Mutating a nanobody against an SGNH hydrolase-type esterase

The surface this nanobody covers is a largely hydrophobic patch: a beta strand, with an aromatic-rich helical region on one side and a leucine-rich helix on the other. It belongs to an SGNH hydrolase-type esterase domain-containing protein from Morganellaceae.

Target sequence: MLDWQRYAEQFSFEKYDTVYVILGTNDHVQISEKEKYTSKVRHFIQTIKARNQNVIWLLPPTLKDPTKNRLLDNTRHAIMTASQIEGITTVDTRTVLGETYKDAIDGTTVRTKDGIHITPNGALLTVTELLF

Starting nanobody: QVQLVESGGGLVQAGGSLRLSCAASGFTSGEYTYHWYRQAPGKEREWVAAIMNTGGKKHYADSVKGRFTISRDNAKNTVYLQMNSLKPEDTAVYYCNVLGVSGMPFLVTYWGQGTQVTVSS

Computed backbone of the complex, before any changes:
């Protein structure tokens, strides 16, 4: 998470109309860590909003490993709480990618080999379908 | 920098046709989705059509399906909206929008300035 914070501090968000964020998919947040994680997400949102107020956070998709999916509920909840406080929209990627894990949709590879992250094409598909 | 320039709008009688163009330049990544939106006076902006950069998969709103066709000329980096069987309710400002990957973990969008389409009875 913090490596992305420093990357965001260098990114030129002001050049664009809307910024979609795809982070948290590999953050395994324990229940005792939710408050600290929420604070980190809030800071990340503030960093983006300092340059571009039009931010949308894409909530983590279902992972290939079912044991890791349980921890993602804590992650999603913390992101949703932080986003609500900071006044940005969240979107649940599972509405496009499915409640169950899939490597590909309609012949397009949407997940990386690790079964965790979304590919660039998967992210484009997700946002495109949500704009319908 | 990214620029989107729409053209092809105008006044047309109901039942007629128009072809809108969106010339895109300045992209730094290879993966983009192109969209057309429209906004009628006093209404919210609504999505009309989309085309993926790779694979060419096309999507349409129910209100235009069968009448509008989205297409792309890769050599000109231009996206088109062919509008046939136009109706007065198609009257709107039509906007081109691009959605692209600007380095994971971010996707970003750009909007054009819009082109007016007016369909008279």

The structures here, and the effect of each mutation, come from computer predictions rather than measurements. Numbering runs sequentially along each chain, not by an antibody scheme. Mutations are always in the binder, and each step starts from the parent, meaning the best design so far. At the outset, the binder's CDR3 loop pairs with the target strand through backbone hydrogen bonds, while CDR1 and CDR2 meet the helix carrying target Leu124 and Thr128.

1. Glu31 to Tyr in CDR1 comes with Pro105 to Ala in CDR3. The glutamate only grazes target Asn121 and Leu124, while the proline lies against target Trp4, Tyr7 and Leu23. The pair outperforms the start in silico and becomes the parent. Tyr31 rests on target Pro120 and Asn121, and Ala105 retains target Leu23 and a backbone bond to Ile22. An aromatic ring against proline is a plausible gain, though either mutation could be responsible.

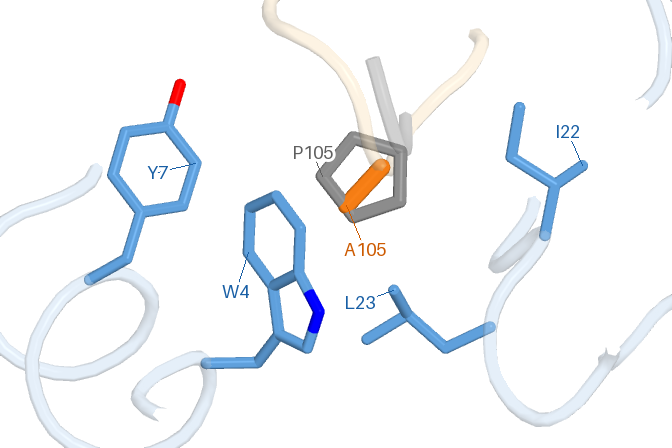
Pro105 to Ala beside target Trp4, Tyr7, Ile22 and Leu23, with the old side chain gray, the new one orange and target residues blue. These views use one predicted model apiece and draw its polar contacts as dashes; the description keeps to bonds found in a majority of the models.

2. This step combines Ala50 to Leu in CDR2 with Leu107 to Ile in CDR3. Ala50 hardly reaches target Thr128, whereas Leu107 sits between strand and helix, among target Tyr20, Ile22, Ala123, Leu124 and Val127. The prediction is about level, so the parent stays. Leu50 finds nothing new, and Ile107 keeps all those neighbors except Leu124, suggesting that the pocket accepts another aliphatic residue of the same size.

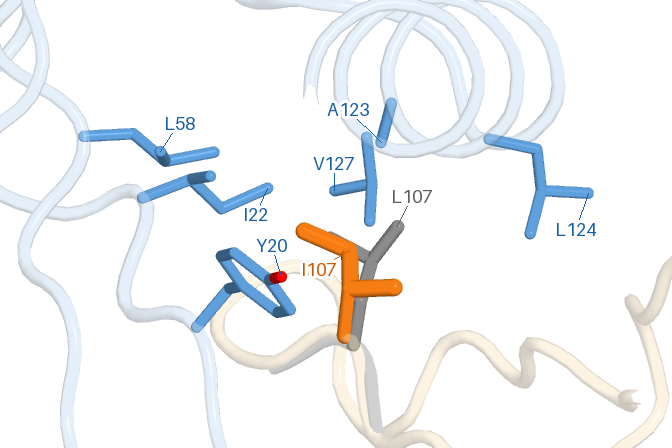
Leu107 to Ile among target Tyr20, Ile22, Ala123, Leu124 and Val127.

3. The mutations are Met52 to Phe in CDR2 and Val108 to Leu in CDR3. Met52 lies across target Leu124, Leu125 and Thr128, and Val108 touches target Tyr16. Together they are expected to help, and both are carried forward. Phe52 covers the two leucines, while Leu108 reaches target Phe13 and Val19 as well as Tyr16. The longer side chain may fill that hydrophobic corner better, although its contribution is not isolated.

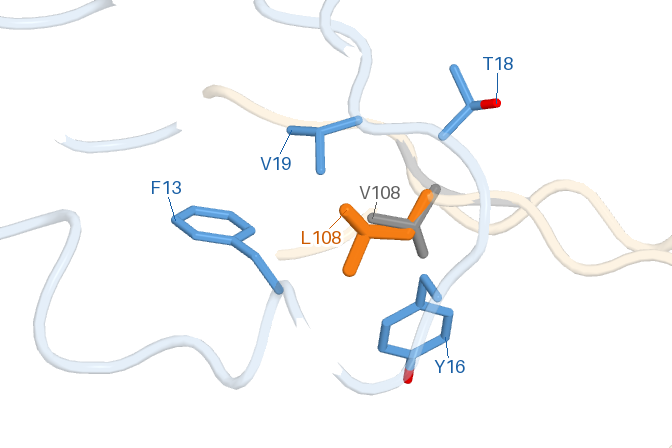
Val108 to Leu with target Phe13, Tyr16, Thr18 and Val19.

4. Tyr31 to Met is paired with His59 to Ser in CDR2. The tyrosine contacts target Pro120 and Asn121, and the histidine has no consistent partner in this parent. The variant underperforms in silico and is dropped. Met31 holds only target Pro120, and Ser59 makes no lasting contact. Binder Phe52 also loses target Leu125, and binder Lys57 its bond to target Asp106, so this side of the interface may have loosened.

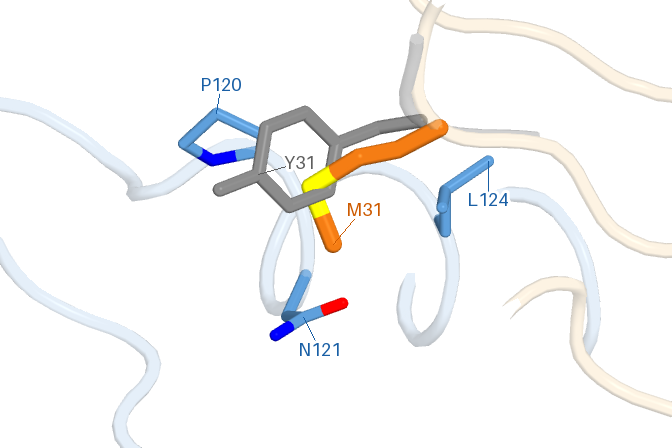
Tyr31 to Met near target Pro120, Asn121 and Leu124.

5. CDR3 receives Met104 to Leu and Phe106 to Val. Met104 bonds to target Tyr7 through its backbone, and Phe106 nestles among target Tyr7, Phe11, Phe13, Val21 and Phe44. These changes are expected to hurt, and the parent stands. Leu104 preserves the backbone bond, but Val106 reaches only target Tyr7 and Phe11. Valine is probably too short to fill this aromatic pocket.

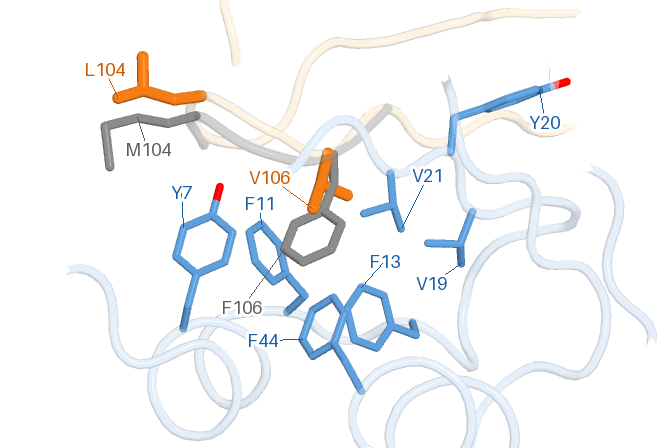
Phe106 to Val and Met104 to Leu with target Tyr7, Phe11, Phe13, Val21 and Phe44.

6. Also in CDR3 are Ser102 to Ala and Thr109 to Ser. Ser102 touches target Phe11, while Thr109 leans on target Thr18 and Tyr20 and pairs its backbone with target Asp17 and Thr18. In silico the result outperforms the parent and replaces it. Ala102 stays on the phenylalanine, Ser109 keeps just the backbone bonds, and binder Phe106 gains target Ala8. Alanine may suit a nonpolar neighbor better; the contacts show no clear benefit from Ser109.

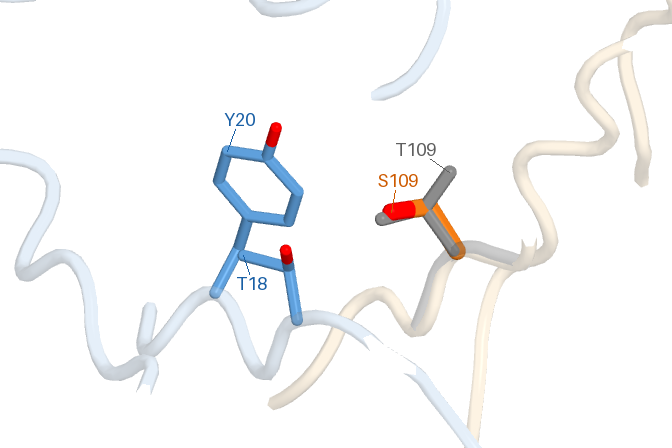
Thr109 to Ser beside target Thr18 and Tyr20.

7. Thr33 to Val in CDR1 accompanies Gly100 to Leu in CDR3. Both old residues skim target Leu124, and the threonine also brushes target Thr128. The combination is expected to help and becomes the parent. Val33 settles against target Leu124, and Leu100 meets target Tyr16, which binder Phe27 no longer touches. Each adds nonpolar contact, which likely explains their joint effect.

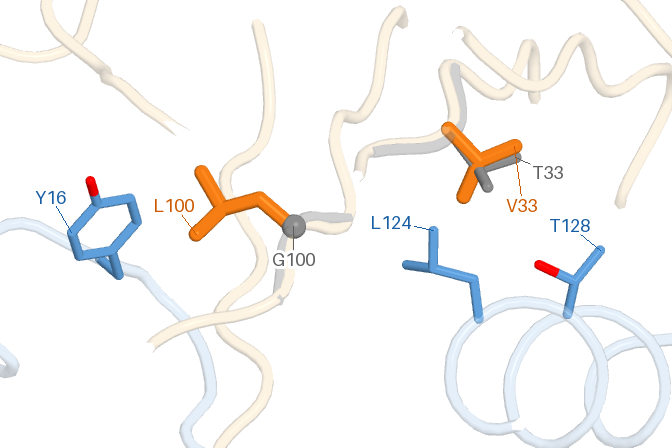
Thr33 to Val and Gly100 to Leu with target Tyr16, Leu124 and Thr128.

8. CDR2 takes Thr54 to Ile and Lys57 to Ile. Thr54 hydrogen-bonds to target Asn121, and Lys57 to the backbone of target Asp106. Little changes in the computed outcome, and neither is kept. Both bonds disappear, leaving the isoleucines in marginal contact with target Asn121 and Thr108. Such bonds may be worth little here, perhaps because water competes for them.

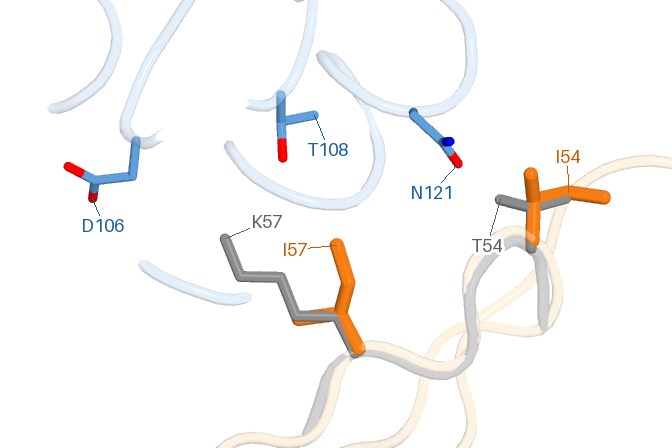
Lys57 to Ile and Thr54 to Ile near target Asp106, Thr108 and Asn121.

9. Here Phe52 to His joins Ser109 to Tyr. In the current parent, Phe52 spans target Leu124, Leu125 and Thr128, and Ser109 makes only its backbone bonds to the strand. The design underperforms in silico and is set aside. His52 retains just target Leu124, while Tyr109 adds target Leu131. A smaller, more polar ring at 52 probably covers the helix less well, though the tyrosine could carry its own cost.

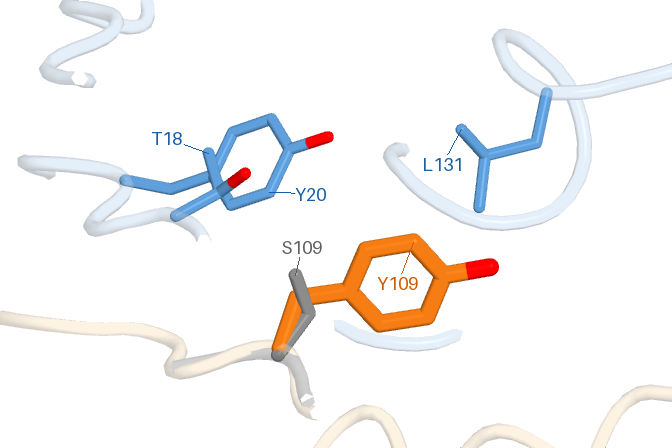
Ser109 to Tyr with target Thr18, Tyr20 and Leu131.

10. Val33 to Ser and Ala102 to Thr alter residues that touch target Leu124 and Phe11, respectively. The pair is expected to hurt, so the parent is unchanged. Both contacts persist, but binder Ala105 loses target Tyr7 and binder Phe106 loses target Ala8. Hydroxyl groups may be a poor match for these nonpolar neighbors, which would agree with steps 6 and 7.

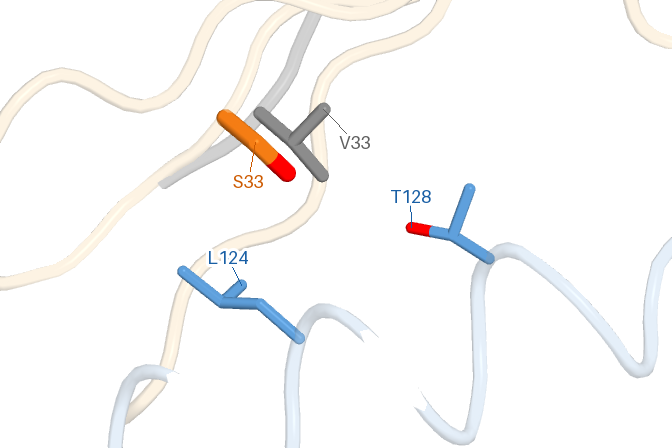
Val33 to Ser beside target Leu124 and Thr128.

11. Phe52 to Leu is tried with Ala105 to Leu. The phenylalanine covers its helix patch, and the alanine now contacts target Tyr7 and Leu23. This variant underperforms the parent in silico and is discarded. Leu52 leaves the patch and merely grazes target Asn121, while Leu105 has the same partners as alanine. Lost helix coverage seems the likelier cause, hinting that hydrophobicity alone is insufficient at 52.

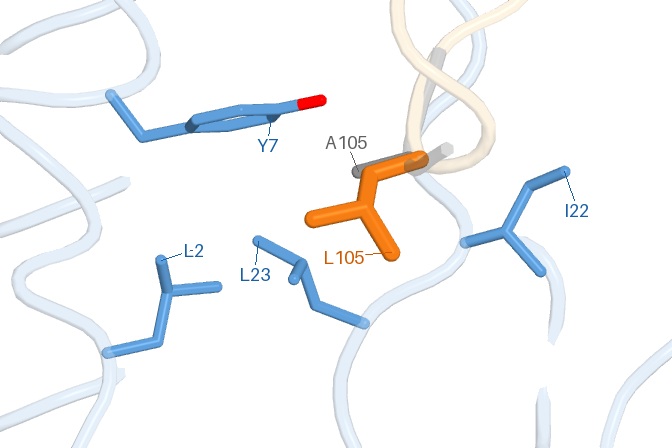
Ala105 to Leu among target Leu2, Tyr7, Ile22 and Leu23.

12. The step makes Phe52 to Tyr, over target Leu124, Leu125 and Thr128, and Leu100 to Trp, against target Tyr16. Making both is expected to hurt, and neither goes forward. Tyr52 holds only target Leu124, and Trp100 finds no additional partner. The added hydroxyl may shift the ring off the helix, or tryptophan may be too bulky for its site.

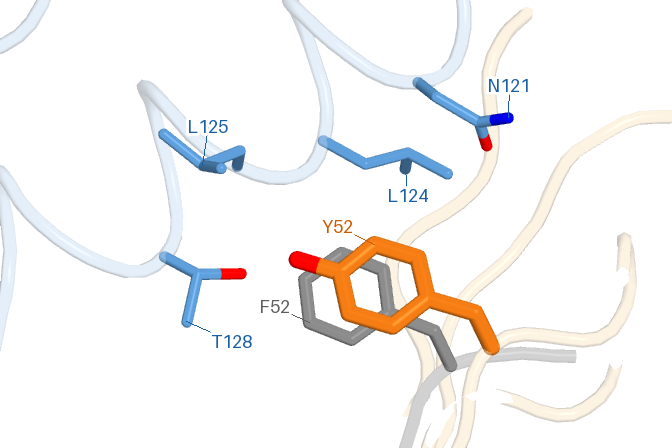
Phe52 to Tyr with target Asn121, Leu124, Leu125 and Thr128.

13. Leu108 to Ile and Tyr110 to Arg fall near the end of CDR3. Leu108 contacts target Phe13, Tyr16 and Val19, and Tyr110 shares that tyrosine. In silico the variant roughly ties with the parent, which is retained. Ile108 keeps the same neighbors, and Arg110 stays on target Tyr16 while forming a salt bridge to target Asp17. The cost of desolvating the charges may cancel their attraction.

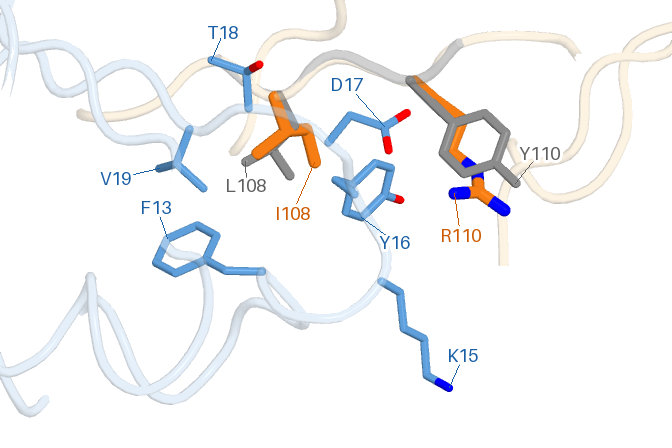
Leu108 to Ile and Tyr110 to Arg near target Phe13, Tyr16, Asp17 and Val19.

14. Leu107 to Phe is combined with Leu108 to Ile. The first leucine occupies the pocket between strand and helix, and the second faces target Phe13, Tyr16 and Val19. The design underperforms by a wide margin in silico and is rejected. Phe107 keeps its backbone bond to target Tyr20 but loses target Leu124 and Val127. Since Ile108 preserves its contacts and is tolerated in step 13, suspicion falls on a rigid ring that fits the pocket poorly.

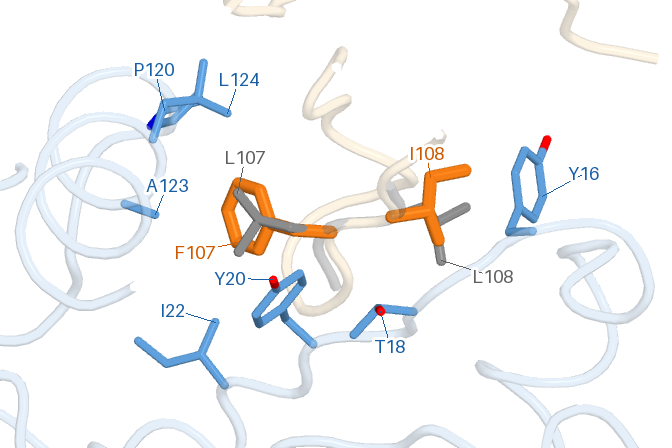
Leu107 to Phe and Leu108 to Ile with target Tyr16, Tyr20, Ile22, Ala123 and Leu124.

15. Thr54 to Val and Lys57 to Arg revisit the residues bonded to target Asn121 and Asp106. The expected effect is about neutral, leaving the parent in place. Val54 bonds to the asparagine through its backbone, and Arg57 keeps lysine's bond while adding one to target Thr108. As in step 8, the prediction seems fairly insensitive to hydrogen bonding in this area.

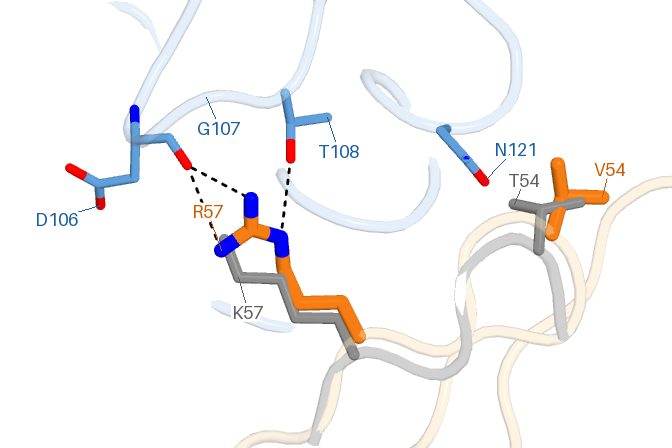
Lys57 to Arg and Thr54 to Val beside target Asp106, Gly107, Thr108 and Asn121.

16. Phe52 to Leu returns, now with Ser109 to Phe. The old residues supply helix coverage and backbone pairing with target Asp17 and Thr18, respectively. These mutations are expected to hurt and are not adopted. Leu52 has no stable partner, while Phe109 keeps the pairing and reaches target Leu131. The pattern resembles steps 9 and 11 and again suggests that uncovering the helix is costly, although bulk at 109 may contribute.

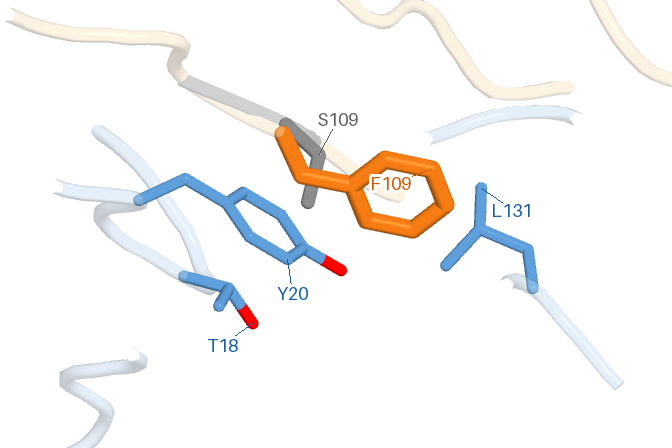
Ser109 to Phe near target Thr18, Tyr20 and Leu131.

17. Within CDR3, Gly103 to Asn accompanies Leu107 to Gln. The glycine lightly brushes target Tyr7 and Phe11, and the leucine fills its hydrophobic pocket. The pair underperforms in silico, so the parent remains. Asn103 gains hydrogen bonds to target Gln10 and the Tyr7 backbone. Gln107 bonds to the backbone of target Ala123 but gives up target Ile22, Leu124 and Val127. Burying a polar amide probably costs more than the new bonds return.

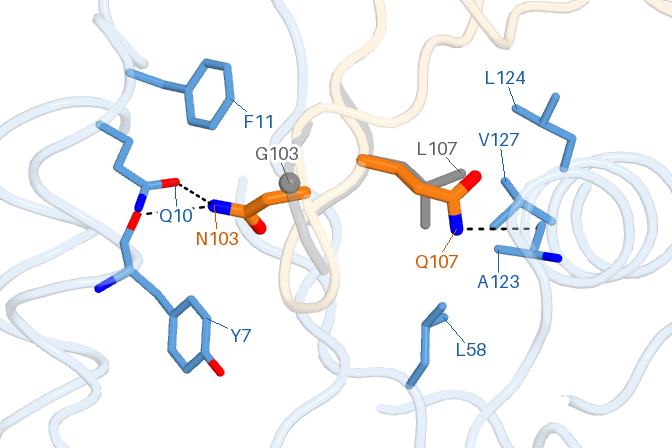
Leu107 to Gln and Gly103 to Asn with target Tyr7, Gln10, Phe11, Ala123, Leu124 and Val127.

18. Phe52 to Lys and Leu107 to Gly change two residues that both touch target Leu124, one over the helix and one in the adjoining pocket. They are expected to hurt severely and are not kept. Lys52 scarcely reaches target Asn121 and Leu124, and Gly107 retains only the backbone bond to target Tyr20. Strand pairing apparently cannot make up for an emptied pocket and an exposed helix together.

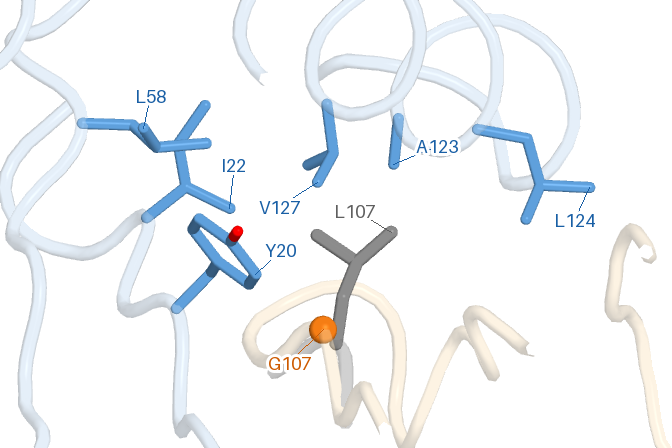
Leu107 to Gly among target Tyr20, Ile22, Leu58, Ala123, Leu124 and Val127.

The best design overall is the parent made in step 7, which far outperforms the start in silico. It carries Glu31 to Tyr, Thr33 to Val, Met52 to Phe, Gly100 to Leu, Ser102 to Ala, Pro105 to Ala, Val108 to Leu and Thr109 to Ser.

Final nanobody: QVQLVESGGGLVQAGGSLRLSCAASGFTSGYYVYHWYRQAPGKEREWVAAIFNTGGKKHYADSVKGRFTISRDNAKNTVYLQMNSLKPEDTAVYYCNVLLVAGMAFLLSYWGQGTQVTVSS

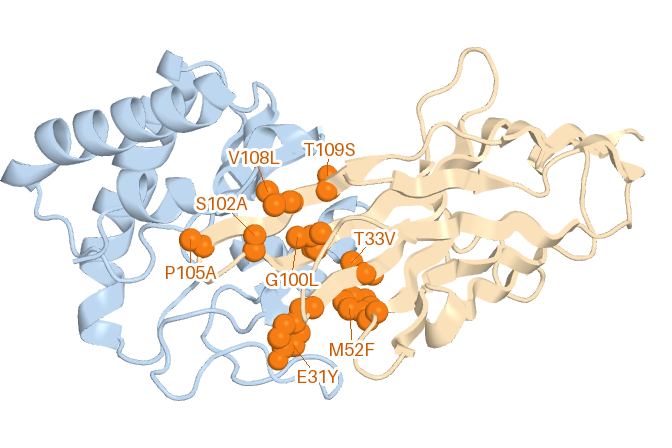
The whole final complex, with the target pale blue, the binder pale orange and side chains that differ from the start as orange spheres.

For this target, the predictions favor a CDR3 that pairs with the strand through the backbones of binder positions 105, 107 and 109 and places hydrophobic side chains on either side. They favor phenylalanine at 106 for the aromatic pocket, and leucine or isoleucine at 107 and 108. Over the target helix, the preferred binder residues are Tyr31, Val33 and Phe52. The favored design also has small residues at 102, 105 and 109, and Leu100 against target Tyr16. Because every step changes two residues, these individual preferences are inferences.

The predictions argue against an aromatic, polar or missing side chain at binder position 107, a short one at 106, hydroxyls at 33 and 102, and replacing Phe52 with histidine, leucine, tyrosine or lysine. Extra hydrogen bonds or a salt bridge around binder positions 54, 57 and 110 bring no evident gain. Predicted binding appears to depend mostly on nonpolar side chains of the appropriate shape, held in place by the paired backbone.